The binder, a nanobody, covers a surface of a bacterial HigB family toxin made of strands, neighbouring loops and a helical stretch near the C-terminus. This surface mixes hydrophobic side chains with charged ones. Nothing here draws on binding measurements: every structure and outcome is a prediction.

Target sequence: MRIFFMRIVSRKAVREATAEHPEWGASLNAWYKIAKNADWKNFADVRNSWKNSDVVGRFVVFDISHNRCRLIATIKYKWRMVYIRRVLSHAEYDEEEWQKS

Starting nanobody: EVQLQASGGGLVQPGGSLRLSCAASGIRSRFYSMSWYRQAPGKQREVVATISSFGRIKYQDSVEGRFTISRDMAKNTVYLQMNSLKPEDTAVYFCNAKSILDPSKQYWGQGTQVTVSS

Structure prediction before any mutation:
């Protein structure tokens, strides 16, 4: 059996998002457990581990908690690295996007 | 290559209506916030309405209740229904797409002129 698992950078981002939004914490933690125990060689493997996932350019997007939260990552399959780039809620993201020019 | 094609502008009398369309190609609108901006002569470009990548909608106070933004995911098109138009609404209207994946990436359509006069 292979012993290489994905390394997630960073667990801190998941913990902080969970603390701010306890209602999705279980789903974020479930994602983290699945990801850290996976050996993803390509996006097909990612999809098998987490059905609600998508690839867009260099990003992999995970829909979490019935699409209330999106985790955006870059994955270096060769080095078994998952880099968490953003964790977005639709409420927080809406506030960030609204601007007067 | 990303392209935003805005259309539907024109000359209309006060109290009239227009519907602007912004057809997008080269993006998956699920991962973009779509906005309408306007720029009147001698003024700075200002945001009029936004529909976020999650589907949340916001309006500038001066148009709320008169304008409606909507998105058709199948056609990858954003609309601005403009009712009860006033001379103050006269401007060039622009559609804008801003990526949630890379916030430095945003795209602008060509402007469409809306003129409200008697």
């Amino acid at each position: 059996m292979r012993i290489f698992f994905m390394r997630i950078v960073s667990r801190k981002a998941v913990r902080e998002a969970t603390a701010e939004h306890p209602e999705w914490g279980a789903s974020l933690n479930a994602w983290y457990k699945i990801a850290k125990n996976a050996d993803w060689k390509n996006f097909a493997d990612v999809r098998n581990s987490w059905k609600n996932s998508d690839v867009v350019g260099r990003f992999v997007v995970f829909d979490i908690s019935h699409n209330r939260c999106r985790l955006i990552a870059t994955i270096k399959y060769k080095w078994r690295m998952v880099y968490i780039r953003r964790v977005l809620s639709h409420a927080e993201y809406d506030e960030e996007e609204w601007q007067k020019s | 290559e990303v392209q935003l094609q805005a259309s539907g502008g024109g000359l209309v009398q006060p109290g009239g209506s227009l519907r602007l369309s912004c057809a997008a190609s080269g993006i998956r609108s699920r991962f973009y916030s779509m906005s309408w901006y306007r720029q009147a002569p001698g003024k700075q470009r200002e945001v009029v309405a936004t529909i976020s990548s999650f589907g949340r909608i916001k309006y500038q106070d001066s148009v709320e209740g008169r304008f409606t933004i909507s998105r058709d995911m199948a056609k990858n098109t954003v609309y601005l229904q403009m009712n009860s138009l006033k001379p103050e609404d006269t401007a060039v209207y622009f559609c804008n797409a801003k990526s949630i994946l890379d916030p430095s990436k945003q795209y602008w359509g060509q402007g469409t002129q809306v003129t409200v006069s008697s």

Numbering runs sequentially along each chain, without an antibody scheme. Replacements are always in the binder.

## Variant 1: positions 59 and 101

With Tyr59 to Trp in CDR2 and Leu101 to Asn in CDR3, the variant scores below the starting design. No reliable pose emerges. Tyr59 only grazes target Trp98, whereas Leu101 rests on target Val56, Phe59 and Ile72. A polar amide probably suits that hydrophobic patch poorly, though neither replacement is isolated here.

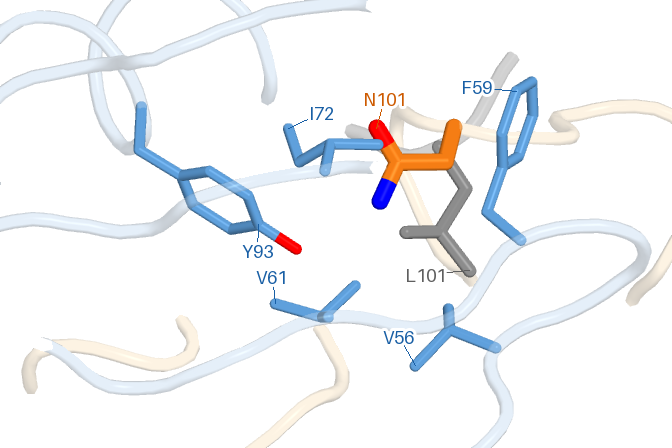
Leu101 to Asn near target Val56, Phe59 and Ile72, with the old side chain gray, the new one orange and target residues blue. These views use one predicted model apiece and draw its polar contacts as dashes; a bond that most other predictions lack is treated as absent in the text.

## Variant 2: position 54

Phe54 to Lys in CDR2 scores below the starting design. The ring lies against target Arg70, Leu88, Ser89, His90 and Tyr93, and the lysine variant has no dependable pose. Losing a flat surface and adding positive charge near an arginine could both hurt.

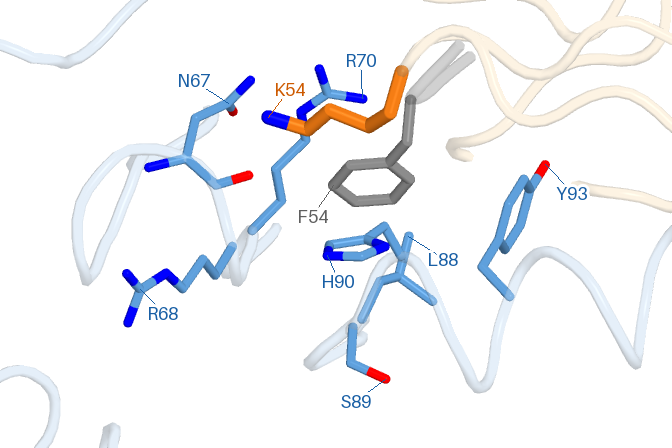
Phe54 to Lys, laid onto the earlier pose, with target Arg70, His90 and Tyr93.

## Variant 3: position 59

Alone, Tyr59 to Trp scores level with the starting design. Either ring just brushes target Trp98. This points to Asn101 as the likelier problem in variant 1.

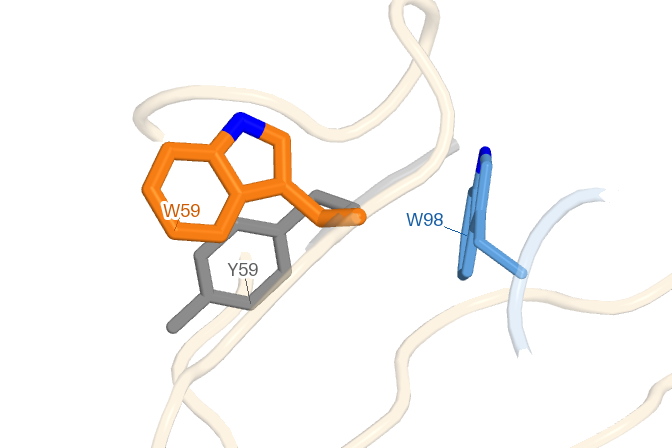
Tyr59 to Trp beside target Trp98.

## Variant 4: position 33

Ser33 to Val in CDR1 makes little difference to the score. Serine skims target Tyr93 and Glu97, while valine sits against Tyr93. Binder Ser52 gains packing on target Asp94, but binder Phe54 loses it on Tyr93, so the changes may cancel.

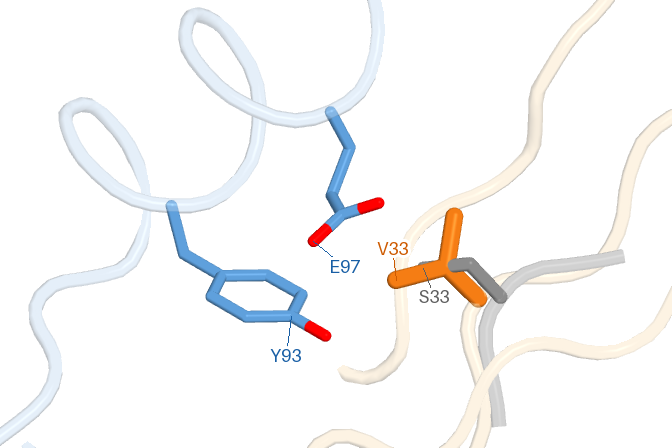
Ser33 to Val with target Tyr93 and Glu97.

## Variant 5: position 53

Replacing Ser53 with Ile in CDR2 gives a score below the starting design's, and the pose becomes uncertain. Serine hydrogen-bonds to target Arg70. Isoleucine has no hydroxyl and may also crowd this polar spot.

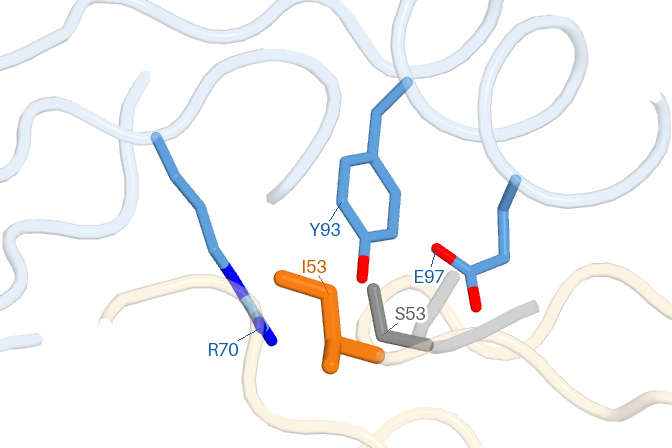
Ser53 to Ile near target Arg70, Tyr93 and Glu97.

## Variant 6: position 100

Ile100 to His in CDR3 scores far above the starting design and becomes the best design so far. Isoleucine packs against target Leu88 and Tyr93, with a backbone hydrogen bond to Arg86. In a shifted pose, histidine meets target Tyr93, Glu96, Glu97 and Lys100 and hydrogen-bonds to Glu96. A polar ring plausibly suits this charged helical surface.

Elsewhere, binder Arg28 trades its salt bridge with target Asp54 for packing and a backbone hydrogen bond, and approaches the like-charged target Arg47. Binder Phe31 and Val47 lose their packing on target Val56 and Trp98, respectively.

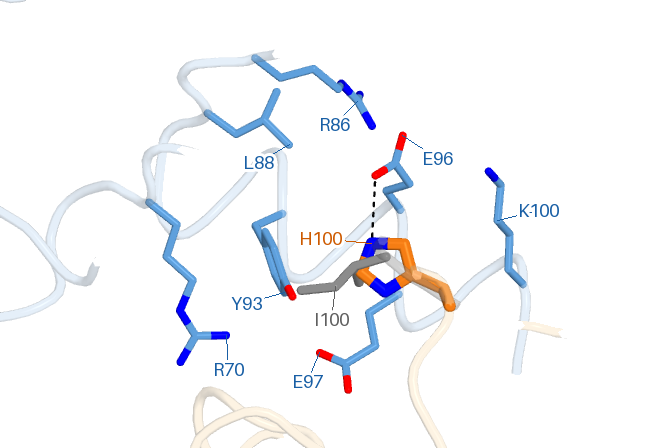
Ile100 to His among target Tyr93, Glu96, Glu97 and Lys100.

## Variant 7: positions 54 and 101

Together, Phe54 to Leu and Leu101 to Tyr score far below the best design so far. No trustworthy pose remains. Leucine may poorly replace the ring lying against target Arg70, His90 and Tyr93, and tyrosine may overfill the patch at target Phe59 and Ile72. Their effects cannot be separated.

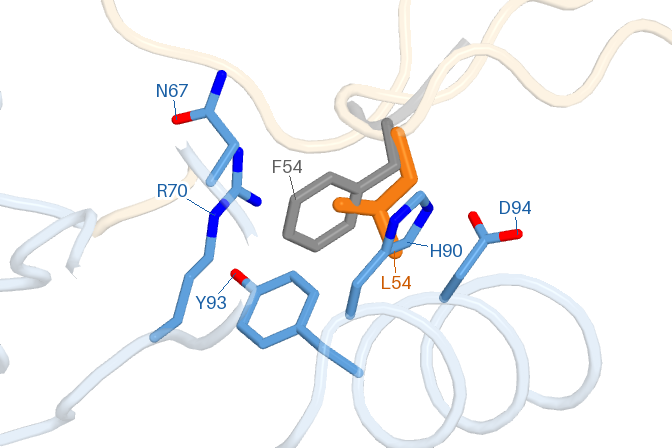
Phe54 to Leu, laid onto the earlier pose, with target Arg70, His90 and Tyr93.

## Variant 8: position 105

Lys105 to Ala in CDR3 scores above the best design so far and is carried forward. Lysine has no stable contact, whereas alanine nestles against target Val56. Binder Asp102 also gains packing on target Phe59 and a hydrogen bond to the Arg58 backbone. The smaller side chain seems to let the loop settle closer.

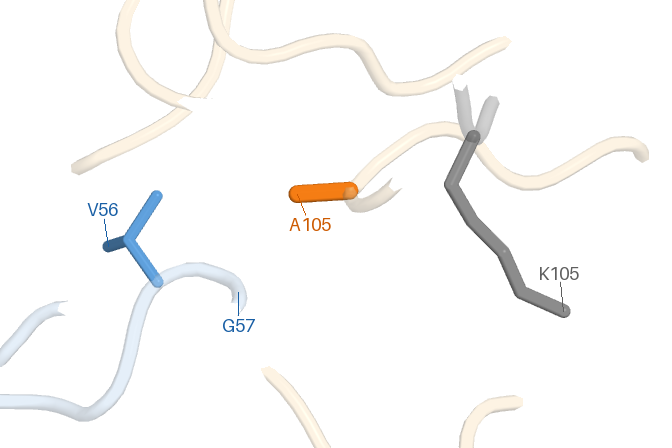
Lys105 to Ala beside target Val56 and Gly57.

## Variant 9: positions 33 and 99

Ser33 to Thr in CDR1, combined with Ser99 to Arg in CDR3, scores far below the best design so far and leaves the pose unresolved. Ser33 packs against target Glu97 and bonds to it through the backbone, while Ser99 grazes target Val56. Arginine's bulk is a plausible cause, but Ser33's tolerance of valine predates the pose shift, so threonine remains suspect too.

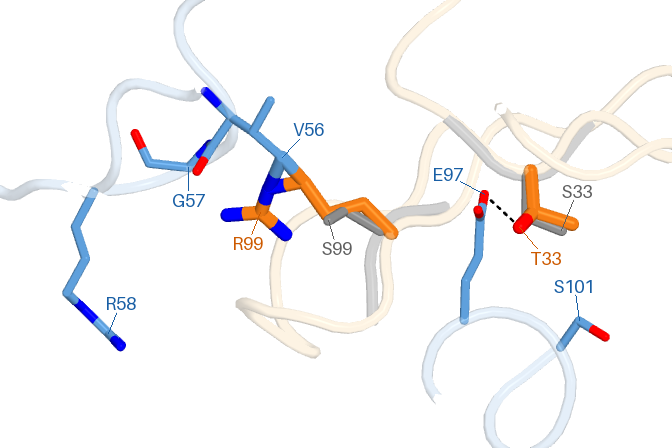
Ser33 to Thr and Ser99 to Arg, with target Val56 and Glu97.

## Variant 10: positions 101 and 105

The CDR3 pair Leu101 to Val and Ala105 to Pro lands far below the best design so far. Valine keeps leucine's partners, target Phe59, Ile72 and Tyr93, while proline loses the contact with target Val56. Proline may distort the loop, although looser packing by the shorter valine could contribute.

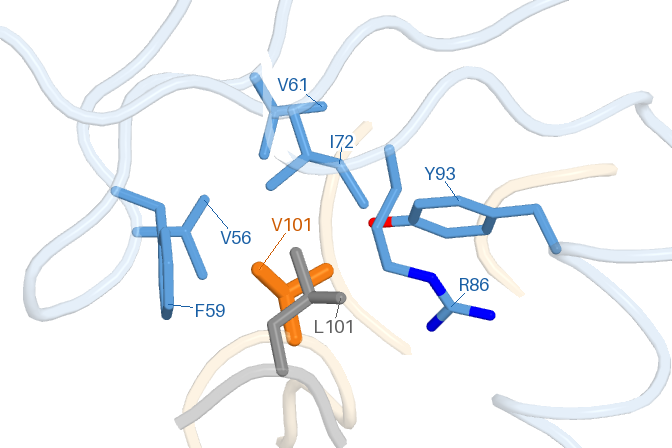
Leu101 to Val with target Phe59, Ile72 and Tyr93.

## Variant 11: positions 32 and 102

With Tyr32 to Ile in CDR1 and Asp102 to Ile in CDR3, the score falls far below the best design so far. Position 32 leaves target Val56 and only brushes Glu97. Position 102 loses its hydrogen bond to the target Arg58 backbone and its packing on Gly57 and Phe59. Either loss could matter, and new contacts from binder Phe31 and Pro103 apparently fail to compensate.

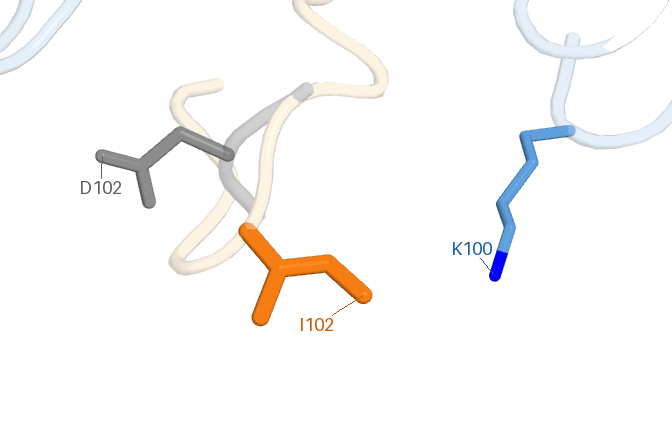
Asp102 to Ile with target Lys100, the old binder laid onto the new pose.

## Variant 12: position 57

Ile57 to Arg in CDR2 scores about even with the best design so far and is not kept. Both side chains make only glancing contact with target Trp98, so the new charge appears to find no partner.

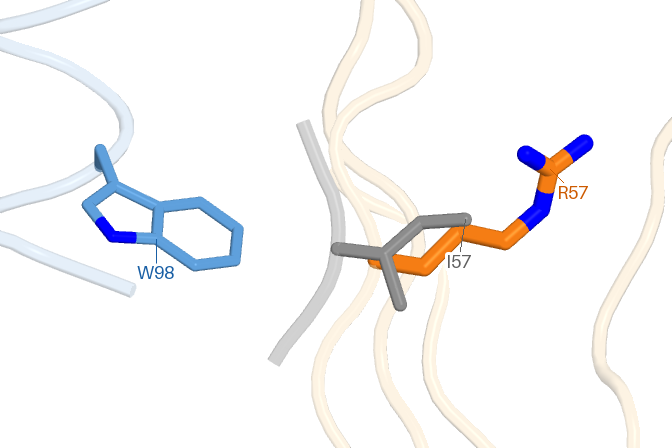
Ile57 to Arg near target Trp98.

## Variant 13: positions 28 and 52

Arg28 to Gln in CDR1 and Ser52 to Gly in CDR2 together score above the best design so far, and both are kept. Glutamine removes the like charge near target Arg47, retains the Asp54 contacts, and hydrogen-bonds to the target backbone at Ser53 instead of Lys51. Glycine gives up a hydrogen bond to target Asp94. Binder Arg30 gains one to target Asn52, while binder Ser33 loses its bond to target Glu97. Relief of repulsion is plausible, but neither replacement is tested alone.

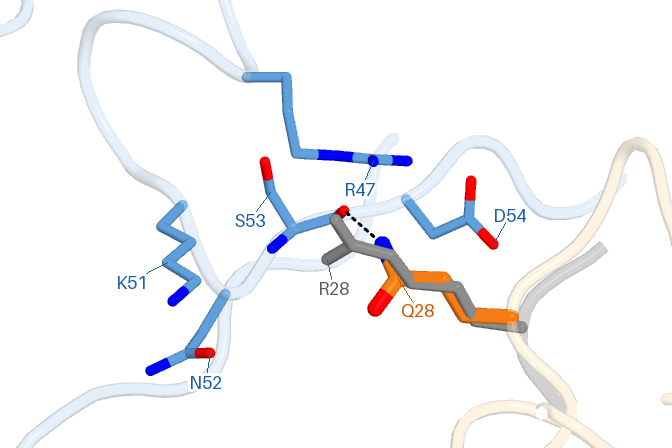
Arg28 to Gln with target Arg47, Lys51, Ser53 and Asp54.

## Variant 14: positions 27 and 31

In CDR1, Ile27 to Val with Phe31 to His scores below the best design so far. Position 27 stays at the fringe of target Asp54. Histidine hydrogen-bonds to target Asp54 and Asp63 but loses phenylalanine's packing on Ser53, Val61 and Arg70. Broad packing may be worth more here, though valine's share is unknown.

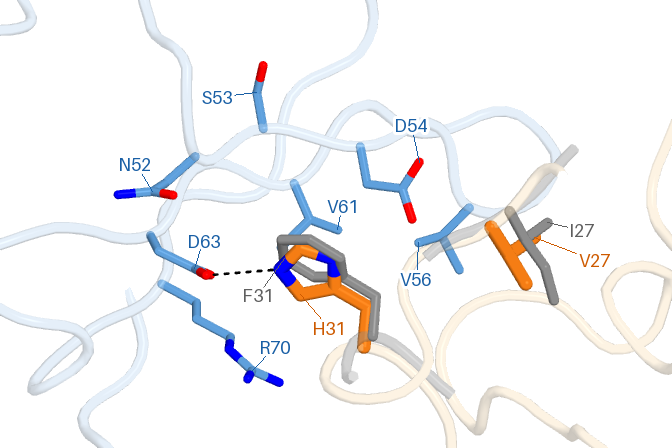
Phe31 to His and Ile27 to Val, with target Asp54, Val61, Asp63 and Arg70.

## Variant 15: position 28

Shortening Gln28 to Asn puts the score below the best design so far. The contacts with target Asp54 survive, but the hydrogen bond to the target Ser53 backbone disappears. The amide probably needs glutamine's extra reach.

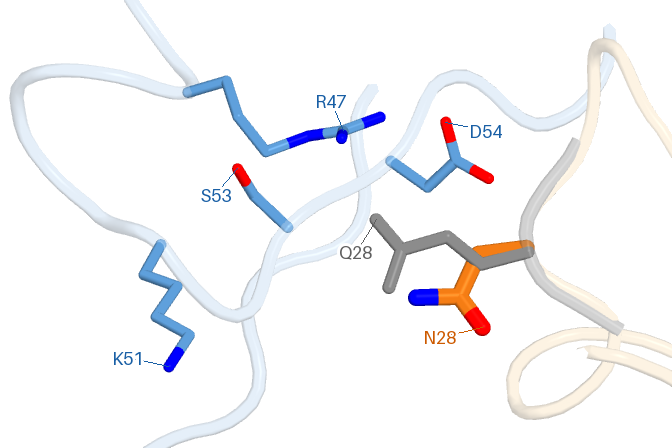
Gln28 to Asn near target Ser53 and Asp54.

## Variant 16: position 100

His100 to Met scores below the best design so far. Methionine still lies against target Tyr93, Glu96 and Glu97, but a backbone hydrogen bond replaces the packing on Lys100. Binder Tyr32 loses its bond to the target Val55 backbone, while binder Phe31 gains packing on target Val56. As with isoleucine, a nonpolar chain seems less suitable than histidine's ring.

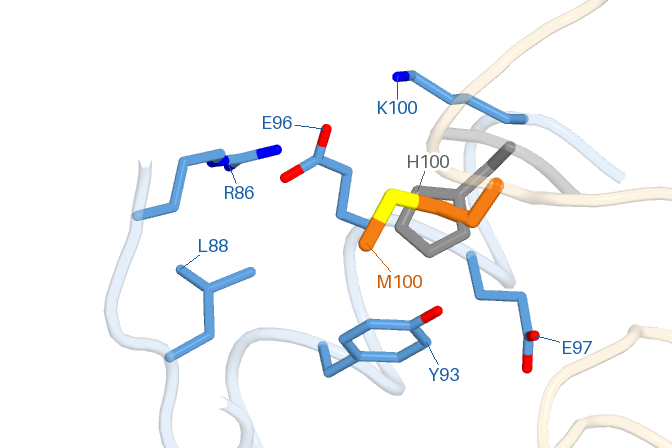
His100 to Met among target Tyr93, Glu96, Glu97 and Lys100.

## Variant 17: position 57

Ile57 to Leu leaves the score essentially unchanged and is not kept. Like isoleucine and arginine, leucine scarcely reaches target Trp98, suggesting a tolerant position at the edge of the interface.

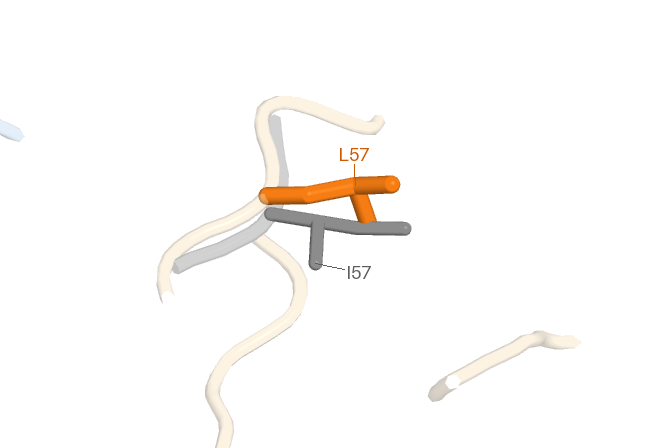
Ile57 to Leu, with no target residue close enough to be drawn.

## What the target wants

The best design overall is variant 13, which carries Arg28 to Gln, Ser52 to Gly, Ile100 to His and Lys105 to Ala. It scores far above the start and has a confidently predicted interface.

Final nanobody: EVQLQASGGGLVQPGGSLRLSCAASGIQSRFYSMSWYRQAPGKQREVVATIGSFGRIKYQDSVEGRFTISRDMAKNTVYLQMNSLKPEDTAVYFCNAKSHLDPSAQYWGQGTQVTVSS

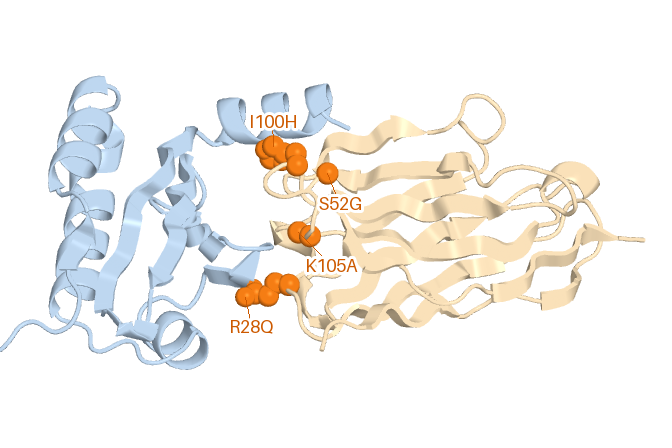
The final complex, with the target pale blue, the binder pale orange and side chains that differ from the start as orange spheres.

In CDR3, the predictions favor histidine at 100 against the target's charged helix and leucine at 101 on target Val56, Phe59 and Ile72. They also favor a small alanine at 105, with Asp102 reaching the target Arg58 backbone.

In CDR1, they favor a neutral amide at 28 long enough to reach the target backbone, and aromatic packing from Phe31 and Tyr32, although the evidence for those rings comes from paired replacements. In CDR2, they favor a small hydroxyl at 53 and phenylalanine at 54, both beside target Arg70. Binder Arg30 and Arg56, never varied, form modelled salt bridges to target Asp63 and to Asp94 and Glu95, respectively.

Binder positions 57 and 59 offer little with the side chains tried. The predictions argue against isoleucine at 53, lysine at 54, asparagine at 28 and nonpolar chains at 100. Less certainly, they also warn against polar or resized side chains at 101, arginine at 99 and proline at 105.